Interviewer: A lone tryptophan sits in a loop at this site on the CRISPR-associated endoribonuclease Cas2, between a largely hydrophobic sheet and the chain's tail.

The target sequence is: MSRRFYIVSYDVTDDKRRTRVYKALLGYGDRVQYSVFCCQLNPRERVQMETRLRDEIHHDDDQVLVVDAGPVRGAQPEPEVAYVGKTWKPQPRSLVV

The starting minibinder, with 83 residues, is: MRFTRRDRFELIERLLRRAERYVENGDPSDAAFIYLELAVKIFRARPGEFGDEEDEEDRERDRRLRRRLRRVHRSLRRLRRAQ

Modelled complex:
């Protein structure tokens, strides 16, 4: 099964939990921006990563966004957005380009 | 290096094209803004983290991406206000 790009963005308010999430994600991918990782994973590794993240966060307070950005090699991606923790709400008025 | 300058451009392009499709469909849903938000975050990553020199073609690509990102942002906001 081929690897896919997963972009993982997290919003974890507690400093200790945030450090544990960061360290967990280092095992799966590369940090590309503050609280944003790019991971190249197969389906088994994605499930392992999500299970690990679920174990580290507080489900009522923390949120993790996982975006499947498609195959590392190959055709255009079919986008899929998944959440761990509470649903991610975008902030379009504060977005700076 | 696992995450390259090429990977950065590819991911921004994929996320941006998805957001552009939402604009084309007149659909300002949260998914469209999420794709745009992530594209912008990756776009703002500094080139020095990649370990090779940025050339003029890289800078021109960045300028084109910035224009597209700004255009999609304006379009999605306009669509949302119209709801």
């Amino acid at each position: 099964m081929s690897r896919r790009f997963y972009i993982v963005s997290y919003d974890v308010t507690d400093d200790k939990r945030r450090t544990r999430v960061y360290k967990a994600l280092l095992g799966y991918g590369d940090r590309v921006q503050y609280s944003v990782f790019c991971c190249q994973l197969n389906p088994r590794e994605r499930v392992q990563m999500e299970t690990r993240l679920r174990d580290e966060i507080h489900h009522d307070d923390d949120q993790v966004l996982v975006v499947d950005a498609g195959p590392v090699r190959g055709a255009q991606p079919e986008p899929e957005v998944a959440y761990v923790g509470k649903t991610w709400k975008p902030q379009p008025r504060s977005l700076v380009v | 290096m696992r995450f390259t300058r090429r990977d950065r451009f590819e991911l921004i392009e994929r996320l941006l094209r998805r957001a552009e499709r939402y604009v084309e469909n007149g659909d300002p849903s949260d998914a469209a803004f999420i794709y745009l938000e992530l594209a912008v975050k990756i776009f703002r990553a500094r080139p020095g983290e990649f370990g090779d020199e940025e050339d003029e073609e890289d800078r021109e690509r960045d300028r084109r991406l910035r224009r597209r990102l700004r255009r999609v942002h304006r379009s999605l906001r306009r669509l949302r206000r119209a709801q």

What stands behind the outcomes?

Designer: Every structure and every effect on binding is a computational judgment about a modelled interface, not a measurement. Each candidate is compared with the baseline, the best design so far.

Interviewer: What does R14E do in the binder's first helix?

Designer: It brings a large predicted loss. Binder Arg14 rests against target Phe5 and hydrogen bonds to the backbone of Ala69, Gly70 and Pro71. With glutamate, the binder has no reliable placement. A shorter, negative side chain cannot donate hydrogen bonds to backbone carbonyls, which may be why.

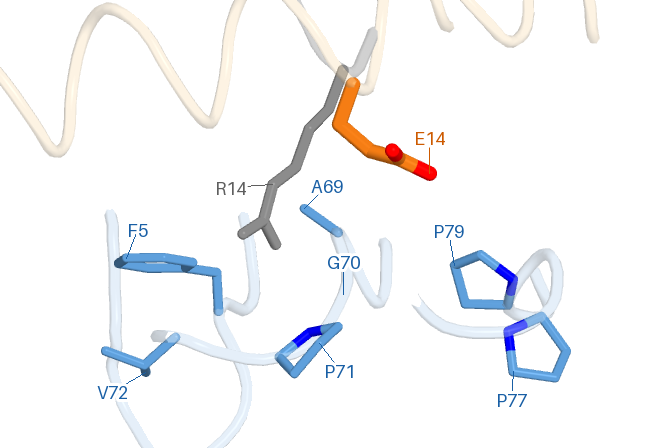
R14E near target Phe5, Ala69, Gly70 and Pro71, with the old side chain gray, the new one orange and target residues blue. Only one of the repeated predictions is pictured each time, with dashes for its possible hydrogen bonds; the text follows the consensus of the predictions, so the two can differ.

Interviewer: And I34Y, in the second helix?

Designer: That candidate ranks far lower. Binder Ile34 nestles among target Leu65, Tyr83, Pro90 and that tryptophan, Trp88. Tyrosine leaves the binding arrangement uncertain, perhaps because its long ring and polar hydroxyl fit poorly in a space that suits a compact hydrophobe.

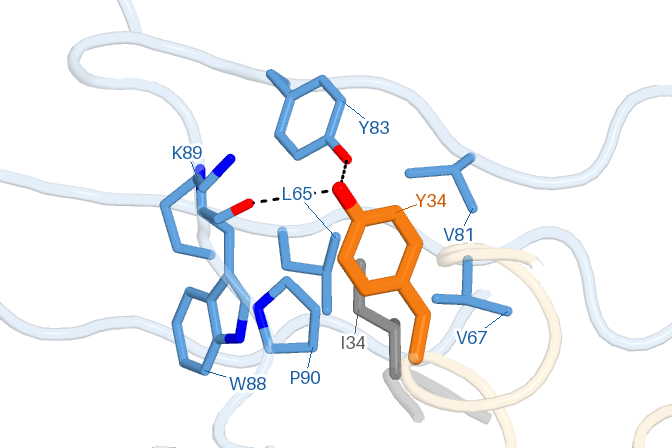
I34Y among target Leu65, Tyr83, Trp88 and Pro90.

Interviewer: How about L38K, one turn along?

Designer: It is predicted to be severely damaging. Binder Leu38 covers Ile7, Leu65 and Val67 on the target's sheet, and no convincing complex emerges with lysine. Burying a charge against those nonpolar side chains is probably too costly.

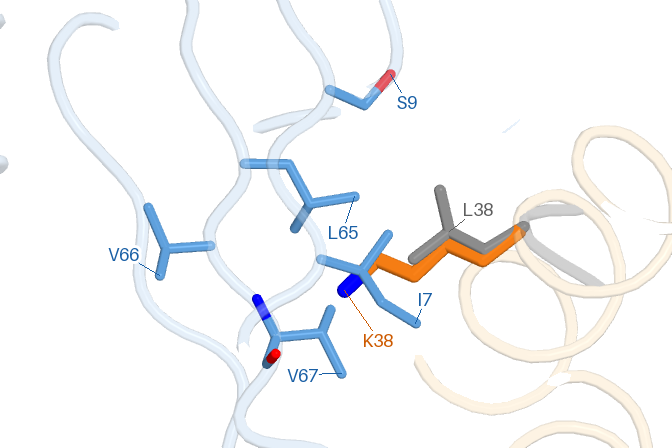
L38K laid onto the earlier design's pose, beside target Ile7, Leu65 and Val67.

Interviewer: What happens with R77L in the third helix?

Designer: There is a predicted gain, and R77L enters the baseline. Arginine only grazes target Pro92, whereas leucine settles against it. Proline's ring offers a nonpolar surface, which plausibly suits leucine better than a flexible, charged side chain.

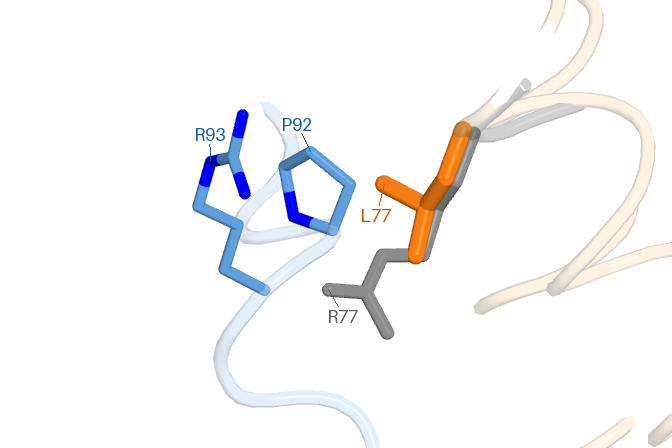
R77L beside target Pro92 and Arg93.

Interviewer: Back in the first helix, what about R14Q?

Designer: This is expected to be a much weaker binder. Glutamine keeps the hydrogen bond to target Gly70 and touches Gln76, but gives up Phe5, Ala69 and Pro71. Elsewhere, binder Arg18 and Arg21 lose their salt bridges to target Glu78, and new contacts with target Gln40 and Arg73 apparently fail to compensate. Together with R14E, this suggests that the target loop needs arginine's reach and multiple hydrogen bond donors.

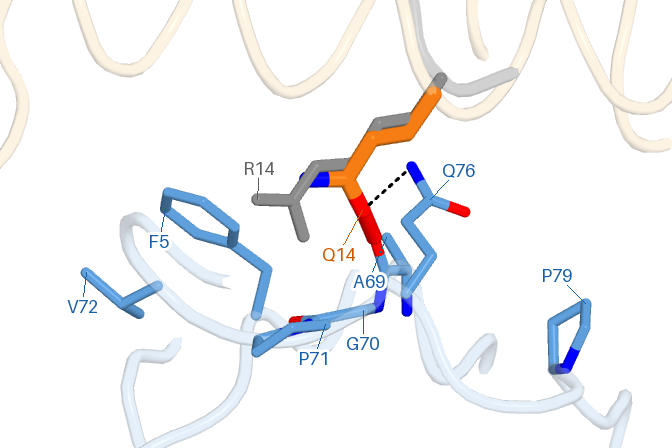
R14Q with target Phe5, Gly70 and Gln76.

Interviewer: How does H73Y fare in the third helix?

Designer: It ranks about level, so histidine stays. Either ring hydrogen bonds to the backbone of target Pro92 and lies against Leu95, so tyrosine seems to do the same job. Binder Val40 loses touch with target Leu95 at no evident cost.

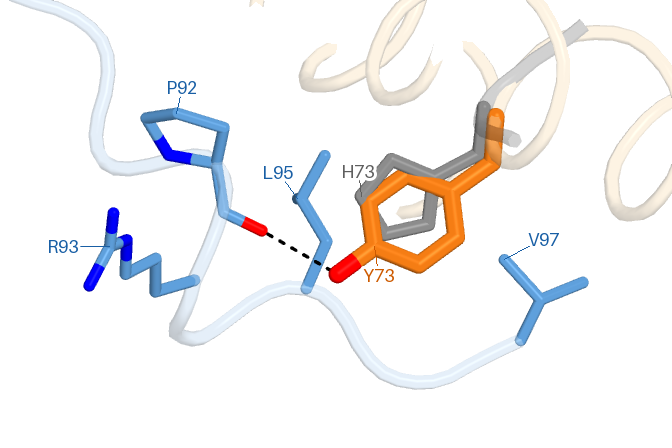
H73Y next to target Pro92 and Leu95.

Interviewer: And Y35F, in the second helix?

Designer: It is predicted to be advantageous, and joins R77L in the baseline. Removing the hydroxyl removes a hydrogen bond to the backbone of target Pro79, while the ring still meets Pro79 and Val81. That bond may not repay the cost of stripping water from the hydroxyl in such a nonpolar spot.

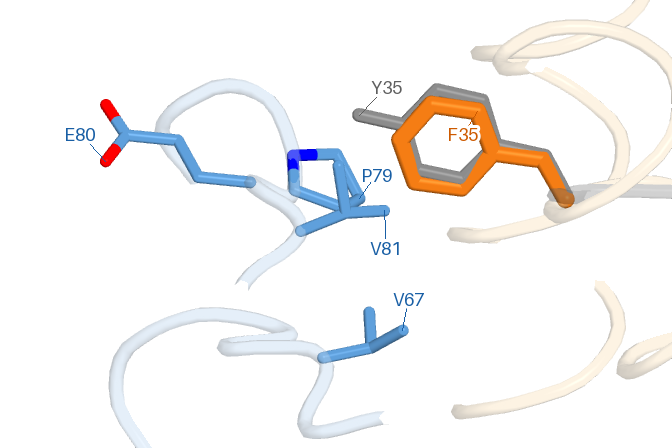
Y35F alongside target Val67, Pro79 and Val81.

Interviewer: What does R44K do, later in that helix?

Designer: It is predicted to be tolerated, but is not adopted. Arginine skims target Gln33, Val96 and Val97. Lysine hydrogen bonds to the backbone of Val96, and its own backbone bonds to Gln33. The positive charge is preserved, and the added bonds bring no apparent benefit.

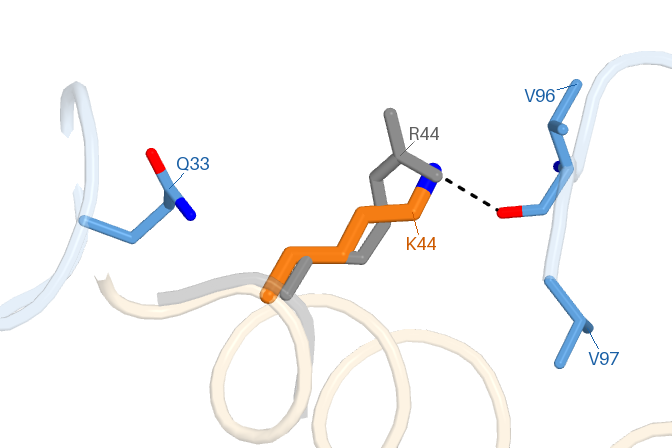
R44K near target Gln33, Val96 and Val97.

Interviewer: What about L11N in the first helix?

Designer: The predicted loss is large. Binder Leu11 sits on target Phe5, Ile7 and Cys38, and with asparagine the binder cannot be placed with confidence. The two side chains are similar in size, so polarity on this hydrophobic patch is the likely problem.

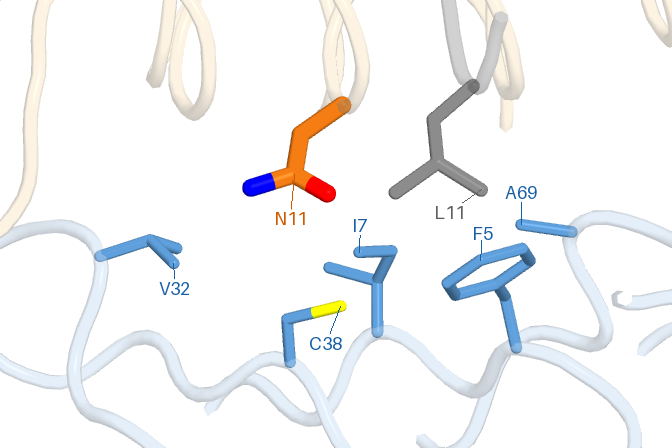
L11N facing target Phe5, Ile7 and Cys38.

Interviewer: And F35R, in the second helix?

Designer: It ranks far below the baseline, which keeps Phe35. The ring's packing against target Pro79 and Val81 gives way to a complex with no dependable arrangement. Phenylalanine leads tyrosine and arginine trails badly, suggesting that this position favors a nonpolar side chain.

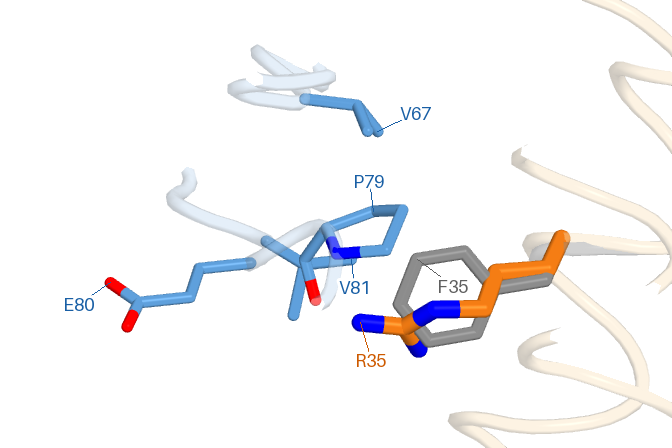
F35R laid onto the earlier design's pose, near target Val67, Pro79 and Val81.

Interviewer: How does R81K do, near the end of the third helix?

Designer: The ranking is essentially unchanged, and the baseline stands. Neither side chain makes a lasting contact with the target, so this conservative swap probably has little to act on.

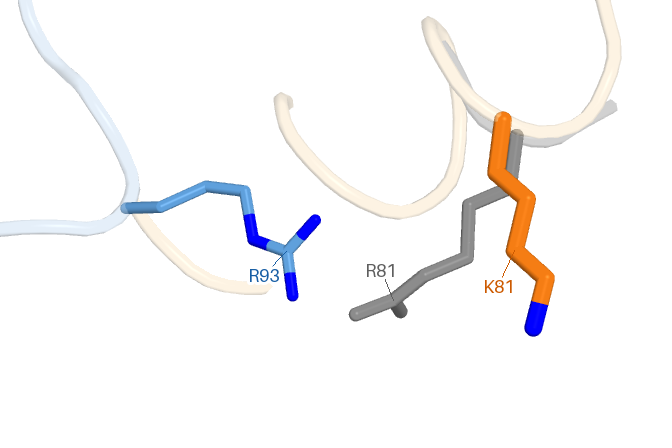
R81K with target Arg93.

Interviewer: And R2K, in the binder's opening loop?

Designer: No real change in binding is predicted, so arginine remains. Both residues merely brush target Asp30, and both offer it the same positive charge.

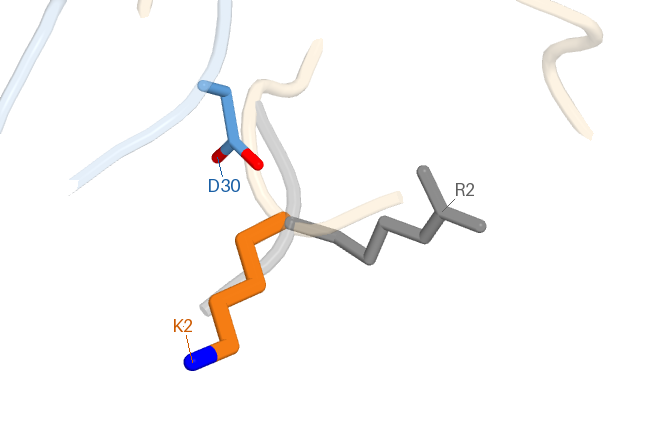
R2K beside target Asp30.

Interviewer: What does H73D do in the third helix?

Designer: It is expected to give a weaker binder. Aspartate trades histidine's hydrogen bond to the backbone of target Pro92 for bonds to Ser94 and the backbone of Leu95. Binder Leu77 gains contacts along the tail, but binder Glu37 loses its bond to target Gln91. Since tyrosine is tolerated, a ring that can donate a hydrogen bond to Pro92 may hold the tail more favorably.

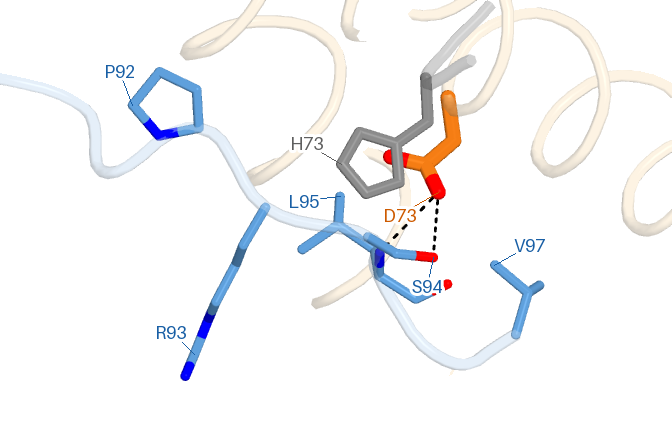
H73D near target Pro92, Ser94 and Leu95.

Interviewer: How about R18A in the first helix?

Designer: This candidate ranks higher, so R18A is carried forward with R77L and Y35F. Arginine lies against target Glu78 and Pro79 and forms a salt bridge with Glu78, while alanine keeps only the Pro79 contact. The contacts alone do not explain the gain. Alanine favors helices, and an exposed salt bridge may be worth little.

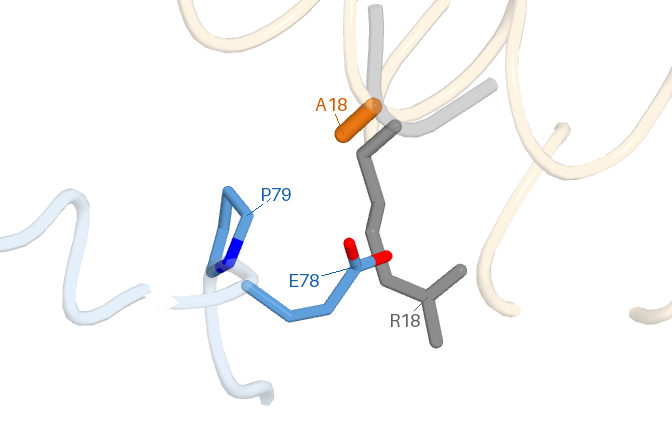
R18A next to target Glu78 and Pro79.

Interviewer: What about E49R, in the loop after the second helix?

Designer: It is predicted to be neutral and is not kept. Neither residue engages the target steadily, which probably explains why even a charge reversal passes unnoticed.

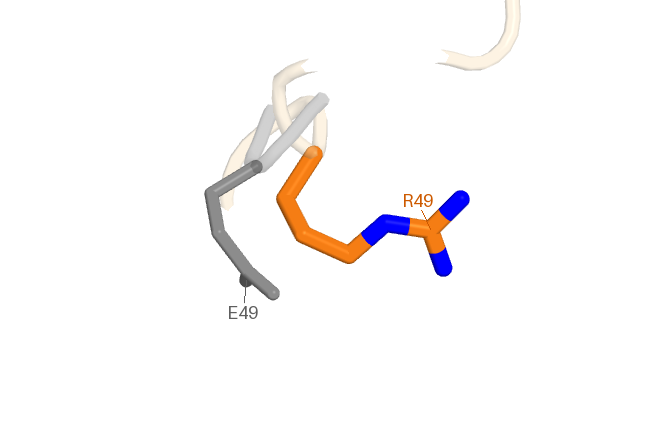
E49R, with no target residue close enough to be drawn.

Interviewer: And A31E, early in the second helix?

Designer: It ranks alongside the baseline, which retains alanine. Binder Ala31 has no persistent target contact, and glutamate just reaches target Val81. Binder Phe35 loses contact with target Val67, among other shifts, but the new charge can presumably stay in water at the rim.

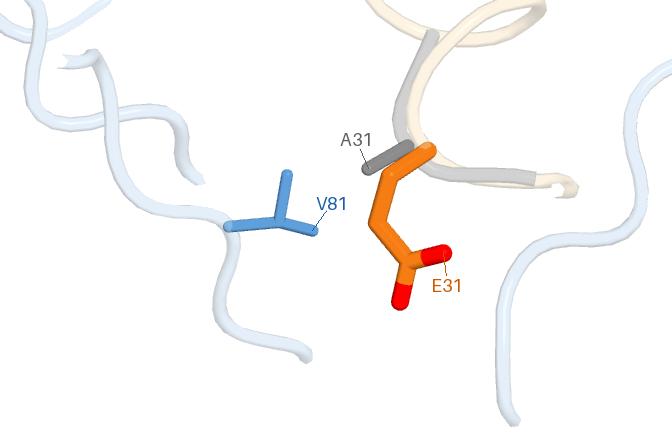
A31E near target Val81.

Interviewer: What happens with F3H in the opening loop?

Designer: That is a predicted loss. Binder Phe3 leans on target Asp30, Val32 and Cys38, and its backbone hydrogen bonds to Asp30. Histidine keeps only the packing against Asp30, while the backbone bond passes to binder Arg2. The more polar ring seems a poorer partner for target Val32 and Cys38.

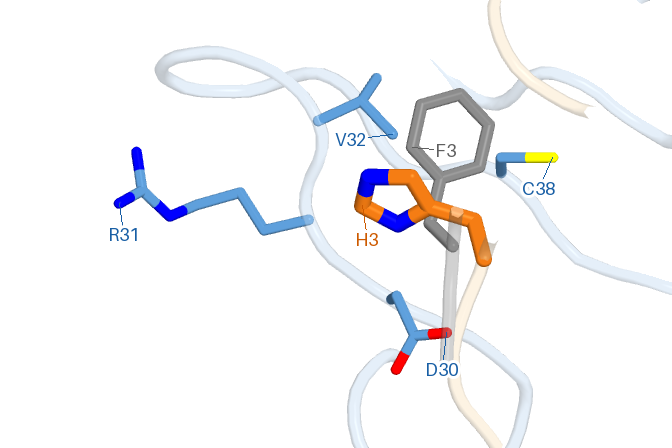
F3H with target Asp30, Val32 and Cys38.

Interviewer: How does R70H fare in the third helix?

Designer: Predicted binding is about the same, and Arg70 stays. Histidine still rests on target Val97 but lacks arginine's hydrogen bond to that residue's backbone, so the bond appears dispensable.

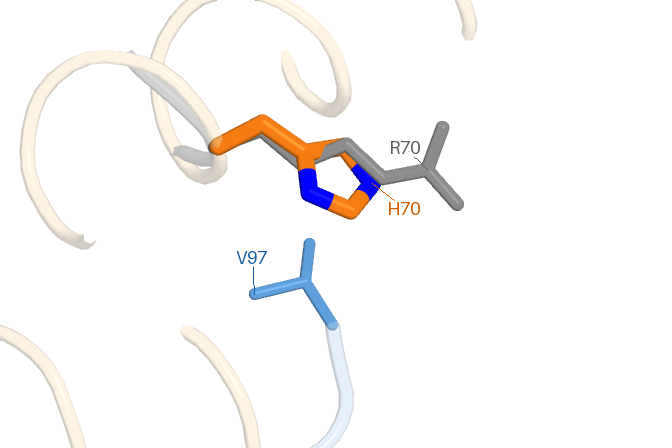
R70H beside target Val97.

Interviewer: And F3L, back in the opening loop?

Designer: Leucine is predicted to be tolerated, without displacing the baseline. It keeps contact with target Cys38 and lets go of Asp30 and Val32, while binder Ile42 and Ala45 now meet target Val32. Set against histidine, this suggests that nonpolar cover for the patch matters more than a ring.

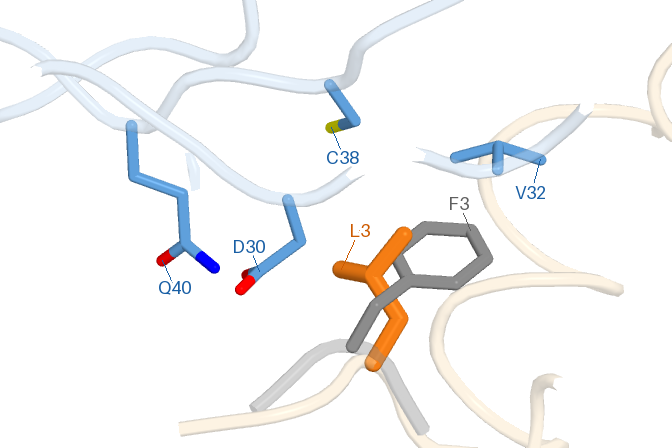
F3L near target Asp30, Val32 and Cys38.

Interviewer: Which design comes out best overall?

Designer: The one carrying R77L, Y35F and R18A. It ranks far higher than the start, and its interface is predicted with confidence.

Its sequence is: MRFTRRDRFELIERLLRAAERYVENGDPSDAAFIFLELAVKIFRARPGEFGDEEDEEDRERDRRLRRRLRRVHRSLLRLRRAQ

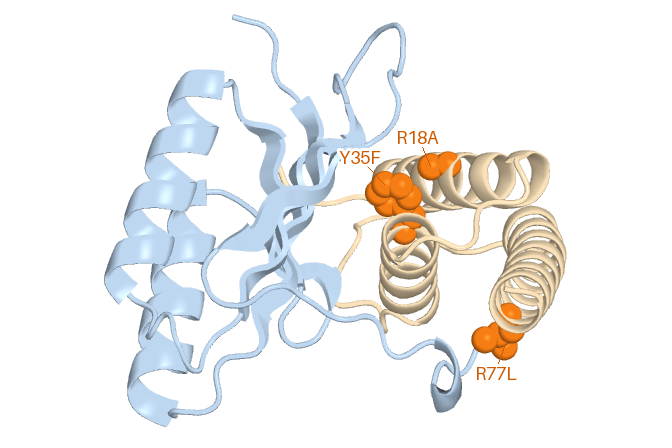
The whole final complex, with the target pale blue, the binder pale orange and the side chains changed by R18A, Y35F and R77L as orange spheres.

Interviewer: So what does this target want from a binder?

Designer: The predictions favor a nonpolar face against the target's sheet, built from binder Leu11, Ile34, Phe35 and Leu38. They argue against asparagine at 11, a bulky tyrosine at 34 and positive charge at 35 or 38. At the edge of that face, binder position 3 accepts phenylalanine or leucine more readily than histidine.

The clearest polar anchor is binder Arg14, which bonds to the backbone of the target loop from Ala69 to Val72, and neither glutamine nor glutamate replaces it. Nearby, alanine is favored over arginine at binder position 18. Along the target's tail, the predictions prefer leucine at binder position 77 and a hydrogen bonding ring, histidine or tyrosine, over aspartate at 73.

Binder positions 2, 31, 44, 49, 70 and 81 tolerate the mutations tried. Avoid judging a design by its polar bonds alone, since two of the predicted gains each give one up while keeping nonpolar contact with the target.